The target was a DUF4258 domain-containing protein from Bacillaceae.

Target sequence: MMVLYSLHAKQRMNLRVISETEIKNALEHGRVIKTQEDGCIVVHHNRVRVVFAINQQQVTIVTVMPDKAFEKQVKRLAKKEKLTMKQATKKLKDIA

Starting antibody Fv, with each chain numbered sequentially: VH: QVQLVQSGAEVKKPGSSVKVSCKASGGNFRNYTISWVRQAPGQGLEWMGGIILVIGSTNYAQKFQGRVTITADESTSTAYMELSSLRSEDTAVYYCARGSLVLGDFNFPVWGQGTTVTVSS VL: QSVLTQPPSVSEAPRQRVTISCSGSSSNIGSGDVNWYQQLPGKAPKLLIYYNSNRPSGVSDRFSGSKSGTSASLAISGLQSEDEADYYCAAWDSSSNTAVFGGGTQLTVL

The two are predicted to dock like this:
Amino acid sequence: MMVLYSLHAKQRMNLRVISETEIKNALEHGRVIKTQEDGCIVVHHNRVRVVFAINQQQVTIVTVMPDKAFEKQVKRLAKKEKLTMKQATKKLKDIA
Amino acid sequence: QVQLVQSGAEVKKPGSSVKVSCKASGGNFRNYTISWVRQAPGQGLEWMGGIILVIGSTNYAQKFQGRVTITADESTSTAYMELSSLRSEDTAVYYCARGSLVLGDFNFPVWGQGTTVTVSS
Amino acid sequence: QSVLTQPPSVSEAPRQRVTISCSGSSSNIGSGDVNWYQQLPGKAPKLLIYYNSNRPSGVSDRFSGSKSGTSASLAISGLQSEDEADYYCAAWDSSSNTAVFGGGTQLTVL
């Protein structure tokens, strides 16, 4: 399956420490939450949500985001331990 | 893992229609594609068409355009292929097969057992 | 007539190597990936090779695939009687937005 990543999606993956493996798992196993007005599909799997466009030959990752509950935990840890959001994400990701 | 179980053999008269079912078990029904492939006696494999389940989009081989309809029912995890205006040359084994999320990968790790359709006077 | 062209039959002695060719065009093999299927007598097809050269779990490393330009090749080494089957190449055709199979190749192990 051809999976393309937009520049925006790549930037979001780096910022939120979301791997290509997590994205591919969401495409294969995730629950469809909704279809957006522009036809993009939103899926949720574990700690990530993936927004993608699809045609007969390829999937294009438009954007990614962390689950809100997980992001709330990251914010708490970052504040408590005076970490960047990225540092706190990596720490929680390794624990979970 | 994913399994595909098809409906039973059918005997049809020329000019009639046939609707073959393909029930999926395992996995999320919307996370893949279903293709229909037929094989006439002593002949090769022939792709008829397929459906991208997550968006409900279908593509059909030109030979079958206008005679074939592929649909799906998420509530029963079942895909259907209906072929109309049957002729004797439509006598074949009809397979459903599971692909990835897109039709263009065209790799089918899972196949149904096949449904024999015989068209005779 | 198949969009992808394969020899109708090939044969070779046990323990030898055989290749099965698949010839297509720029709109299918030339622009995309090739998959191979094995069909034993009376059985549904089985995925043998995907993305030109990858083997699914459970497929022997005696099977290998390759692609060059608008052509693909399936190679089978160490031929065994259980390899007697029909073999099909397959690809997506981007000009028609359809999947296409080769005509199939009957392998006989002498």

All structures and binding outcomes described here were computed, not measured.

The first trial, H:N28R in CDR-H1, was expected to enhance affinity. (H: and L: mark the antibody chains; target residues have no prefix.) The asparagine had hydrogen-bonded to the backbone of target H29 and G30. Arginine kept the H29 bond and lay against G30 and R31, so its longer reach probably helped. This became the parent sequence.

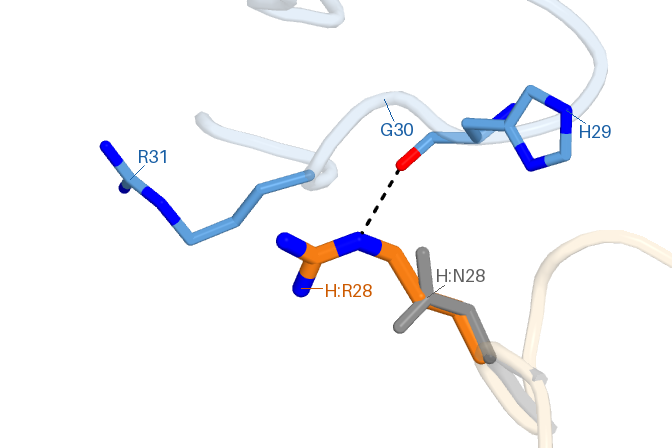
H:N28R beside target H29, G30 and R31, with the old side chain gray, the new one orange and target residues blue. Here and below, any dashes link polar atoms that lie close in one sampled model; some don't hold up in repeat predictions, and the text doesn't count them.

H:F106Y in CDR-H3 was expected to reduce affinity sharply and was discarded. Neither ring made steady contact with the target. H:I55 lost its packing on I41, but the contacts offered no clear link to the added hydroxyl.

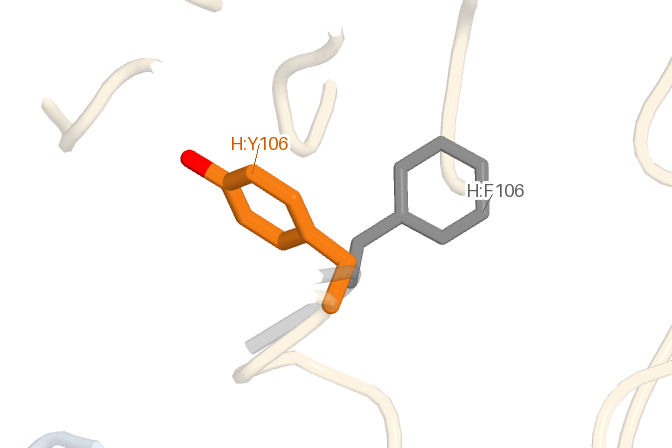
H:F106Y, with no target residue close enough to draw.

For H:R28S/S100G/L101F, a large reduction in affinity was expected, and the parent sequence stayed. No reliable pose emerged. H:S100 had only grazed M1, whereas H:L101 had nestled among M1, L27, F52 and I54. Phenylalanine may have crowded that hydrophobic patch, although losing the arginine or loosening CDR-H3 with glycine could also have mattered.

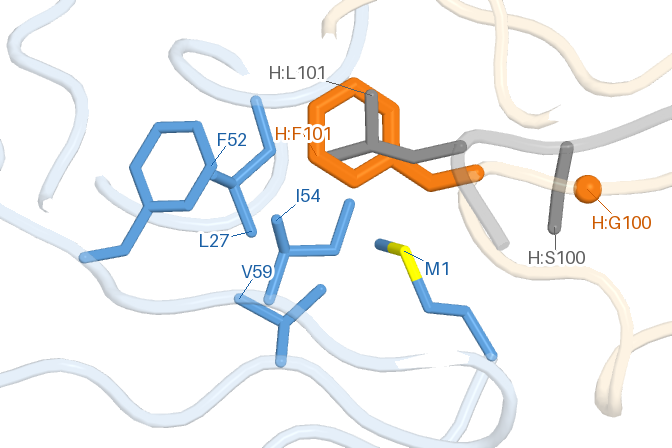
H:L101F/S100G near target M1, L27, F52, I54 and V59.

H:R28E was expected to reduce affinity greatly and was dropped. Glutamate still lay against R31 but lost the G30 contact and the H29 backbone bond. Unlike asparagine and arginine, its side chain cannot donate a hydrogen bond to a carbonyl, which plausibly explained the difference.

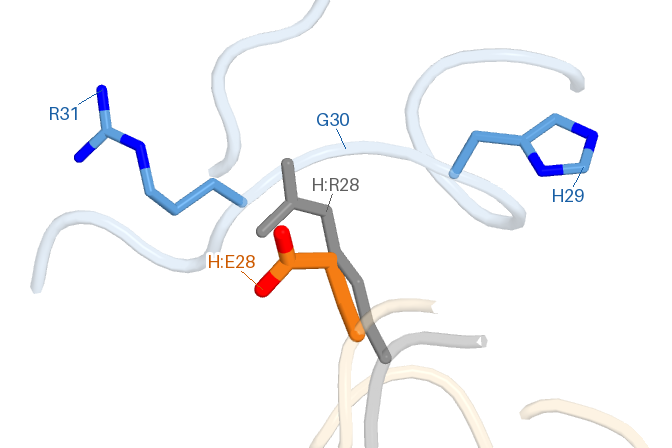
H:R28E beside target H29, G30 and R31.

Reduced affinity was expected from H:R30N/D105P, which was not kept. Position H:30 lost its faint contact with V32 and T35, while proline gave up the aspartate's backbone bond and packing at M1 to rest on Q57. The pose shifted, gaining a salt bridge from H:R98 to E28 but losing the contacts of H:I52 and H:N59 with Q56. Neither replacement could be blamed individually.

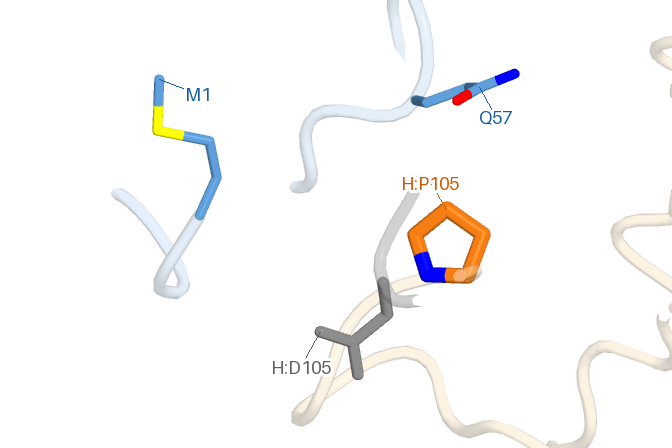
H:D105P near target M1 and Q57.

L:W92F in CDR-L3 was expected to reduce affinity, so tryptophan stayed. The indole had covered both Q56 and Q57, whereas phenylalanine reached only Q57, suggesting that this loop needed the broader ring.

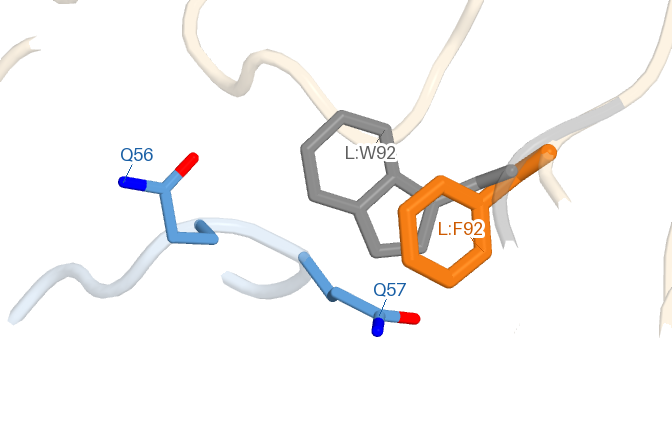
L:W92F beside target Q56 and Q57.

H:N31M was expected to leave affinity about unchanged and was not adopted. The asparagine had touched E28 and bonded to the backbone of E28 and G30. Methionine instead reached L27, V43 and F52, while H:S57 gained a bond to Q56 and H:R28 left G30. The gains and losses apparently balanced.

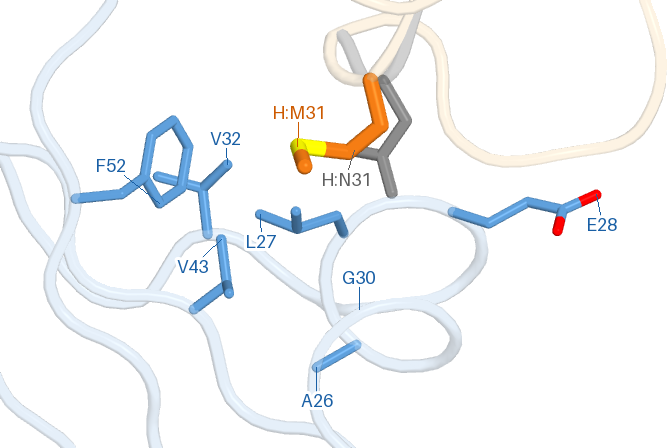
H:N31M among target L27, E28, G30, V43 and F52.

With H:R28K/L101F, affinity was expected to fall steeply, and the pair was rejected. The model could not place the antibody with confidence. Lysine retained the arginine's charge, and both trials containing H:L101F had lost a defined pose, which cast suspicion on the aromatic ring. It was never tested alone, however.

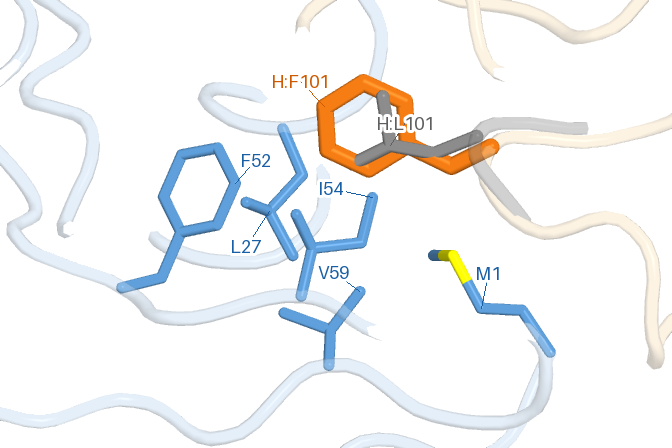
H:L101F near target M1, L27, F52, I54 and V59.

H:R30L/D105L/F106Y was expected to enhance affinity and became the parent sequence. H:L30 packed on V32, which arginine had only brushed, and H:L105 exchanged the aspartate's M1 contacts for Q57. H:Y106 still had no steady partner. The pose shifted, with H:I52 moving from Q56 to M1 and I54, and H:V54 from I54 to V32. Better nonpolar packing was a plausible cause, though no single replacement could take credit. The tyrosine's presence showed that its earlier penalty depended on context.

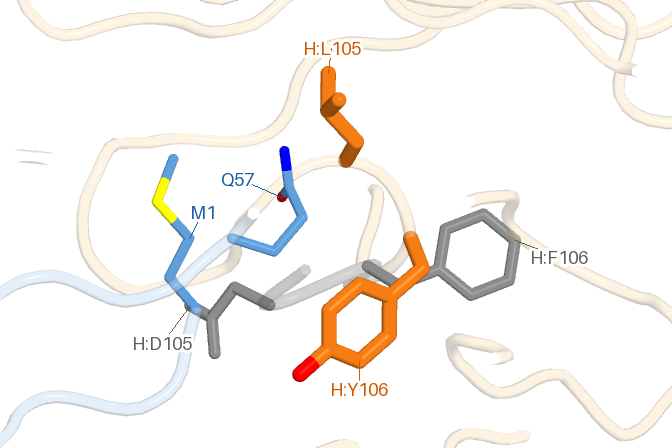
H:D105L/F106Y near target M1 and Q57, with the old binder laid onto the new pose.

The trial of H:L30Y/I55T/L103K gave a large expected reduction in affinity and was set aside. Tyrosine kept the V32 contact, but threonine in CDR-H2 held only I54, where isoleucine had also reached I41. H:K103 formed a salt bridge with E28 in place of a main-chain bond to M1, and H:V102 came away from E28. The new charge pair apparently could not offset the losses.

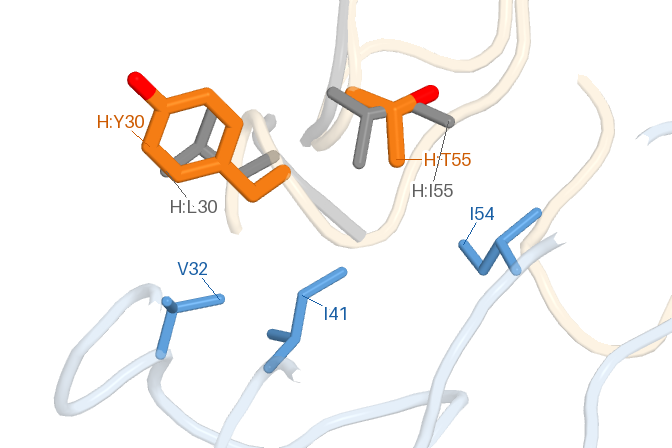
H:I55T/L30Y near target V32, I41 and I54.

L:G32N in CDR-L1 was expected to have little effect on affinity and was not retained. Neither residue engaged the target steadily.

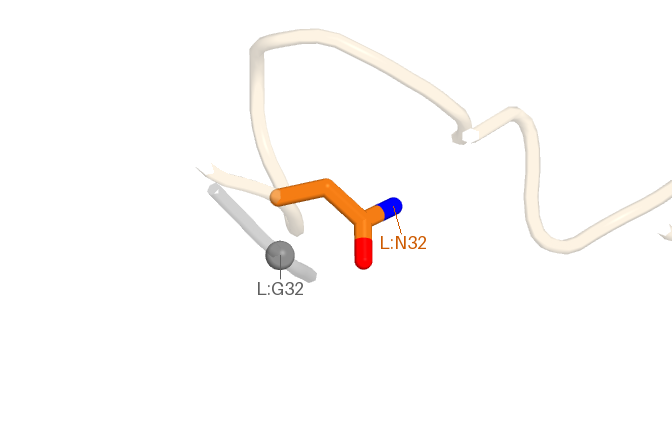
L:G32N, with no target residue near enough to show.

Essentially unchanged affinity was expected for H:S100H/N107T with L:N54D, so the parent sequence stood. Histidine packed against E28 where serine had hydrogen-bonded to it, and the other two positions stayed clear of the target. Small gains elsewhere, including H:L105 on V59 and H:Y106 on Q57, seemed to cancel losses at M1 and I54.

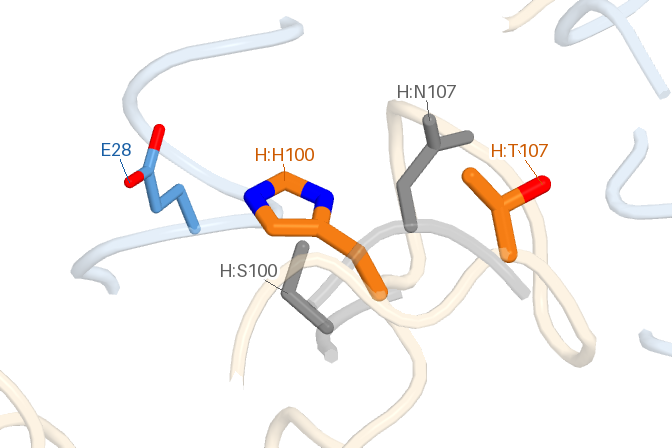
H:S100H/N107T near target E28.

H:N107I with L:P56A was expected to enhance affinity, and both passed into the parent sequence. Neither original residue had a steady partner; isoleucine just brushed M1, and alanine in CDR-L2 remained out of contact. Elsewhere, H:R28 settled against H29, H:N31 regained its E28 backbone bond and H:L105 reached V59, while H:I52 left M1 and H:I55 left I54. The benefit was probably indirect and could not be assigned to either replacement.

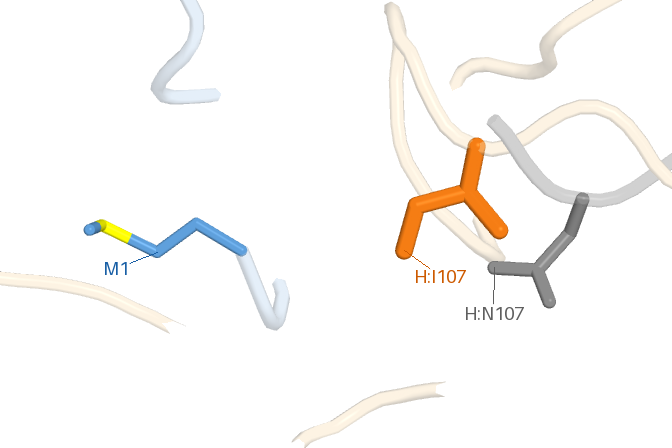
H:N107I near target M1.

H:N31Q/Y106R was expected to reduce affinity substantially and was discarded. The asparagine had bonded to the backbone of L27, E28 and G30; the longer glutamine traded E28 for A26. Arginine scarcely reached Q57, on which the tyrosine had come to rest. H:R28 also left H29 and approached the like charge of R31, and H:L105 lost V59. Either replacement could have unsettled the fit.

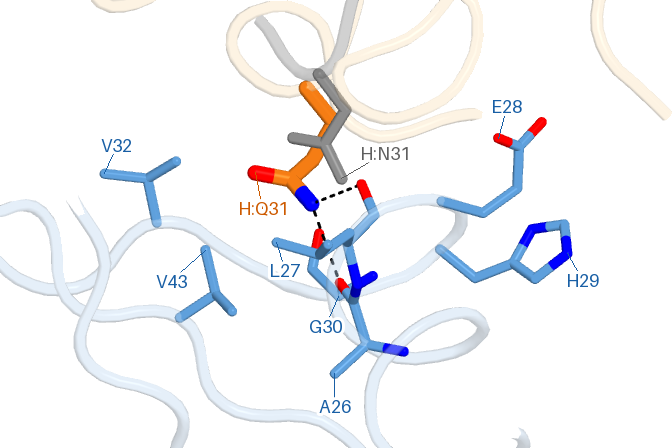
H:N31Q among target A26, L27, E28, H29 and G30.

For H:V102E in CDR-H3, the expectation was reduced affinity, and valine was retained. It had packed against helical residues K24, L27 and E28. Glutamate kept the first two contacts but brought its negative charge close to E28, a likely source of repulsion. L:W92 also lost contact with Q56.

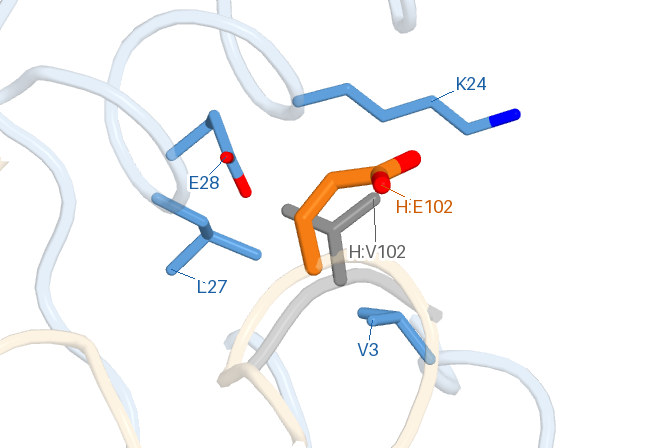
H:V102E beside target K24, L27 and E28.

H:L30V/I55W with L:N97H was expected to reduce affinity and was not carried forward. Valine still met V32, tryptophan still met I41, and histidine added a hydrogen bond to the asparagine's packing on Q56. H:R28 also gained a G30 backbone bond. These contacts did not account for the outcome.

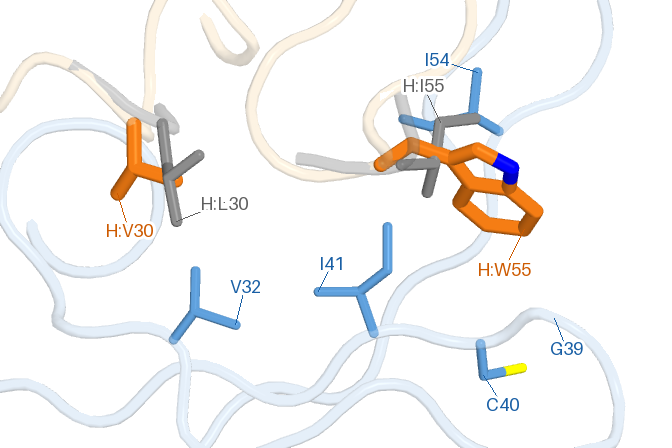
H:I55W/L30V near target V32, I41 and I54.

L:S31Y in CDR-L1 was expected to leave affinity much the same and was not adopted. Tyrosine lay against M1, which serine had only skimmed, but covering this probably flexible terminus seemed to add little.

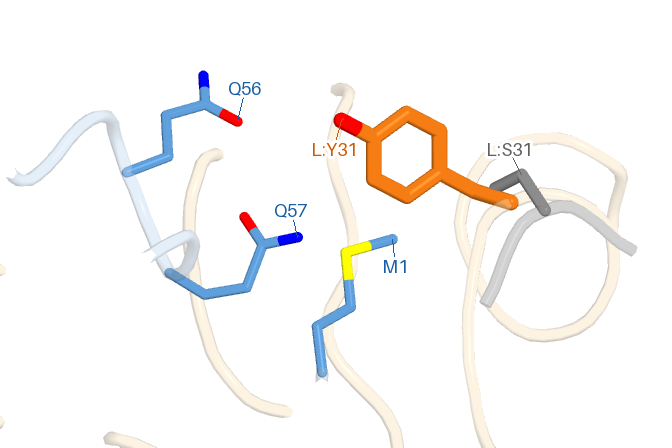
L:S31Y near target M1, Q56 and Q57.

The best design carried H:N28R/R30L/D105L/F106Y/N107I and L:P56A. It was expected to enhance affinity greatly over the starting antibody, and its interface was modelled with confidence.

Final sequences: VH: QVQLVQSGAEVKKPGSSVKVSCKASGGRFLNYTISWVRQAPGQGLEWMGGIILVIGSTNYAQKFQGRVTITADESTSTAYMELSSLRSEDTAVYYCARGSLVLGLYIFPVWGQGTTVTVSS VL: QSVLTQPPSVSEAPRQRVTISCSGSSSNIGSGDVNWYQQLPGKAPKLLIYYNSNRASGVSDRFSGSKSGTSASLAISGLQSEDEADYYCAAWDSSSNTAVFGGGTQLTVL

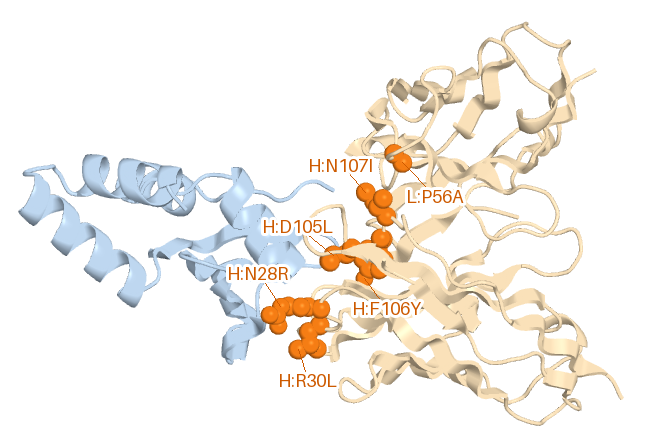
The final complex, with the target pale blue, the binder pale orange and side chains that differ from the start as orange spheres.

Overall, the predictions favored hydrogen-bond donors facing the target backbone from L27 to G30, supplied by arginine at H:28 and asparagine at H:31, although methionine at H:31 did about as well through nonpolar contacts. Aliphatic side chains covered the hydrophobic surface: H:L30, H:I52, H:V54 and H:I55 on V32, I41 and I54, H:L101 on L27 and F52, and H:V102 against the helix. The Q56–V59 segment was met by H:L105, H:Y106, L:N97 and L:W92, where the larger aromatic ring was preferred.

The predictions argued against glutamate at H:28 or H:102 and against shrinking L:W92. Phenylalanine at H:101 and changes of size at H:55 also looked unfavorable, though they were tested only in combinations. Extra contacts alone did not ensure better predicted affinity, and a replacement needed judging afresh when its neighbors or the pose changed.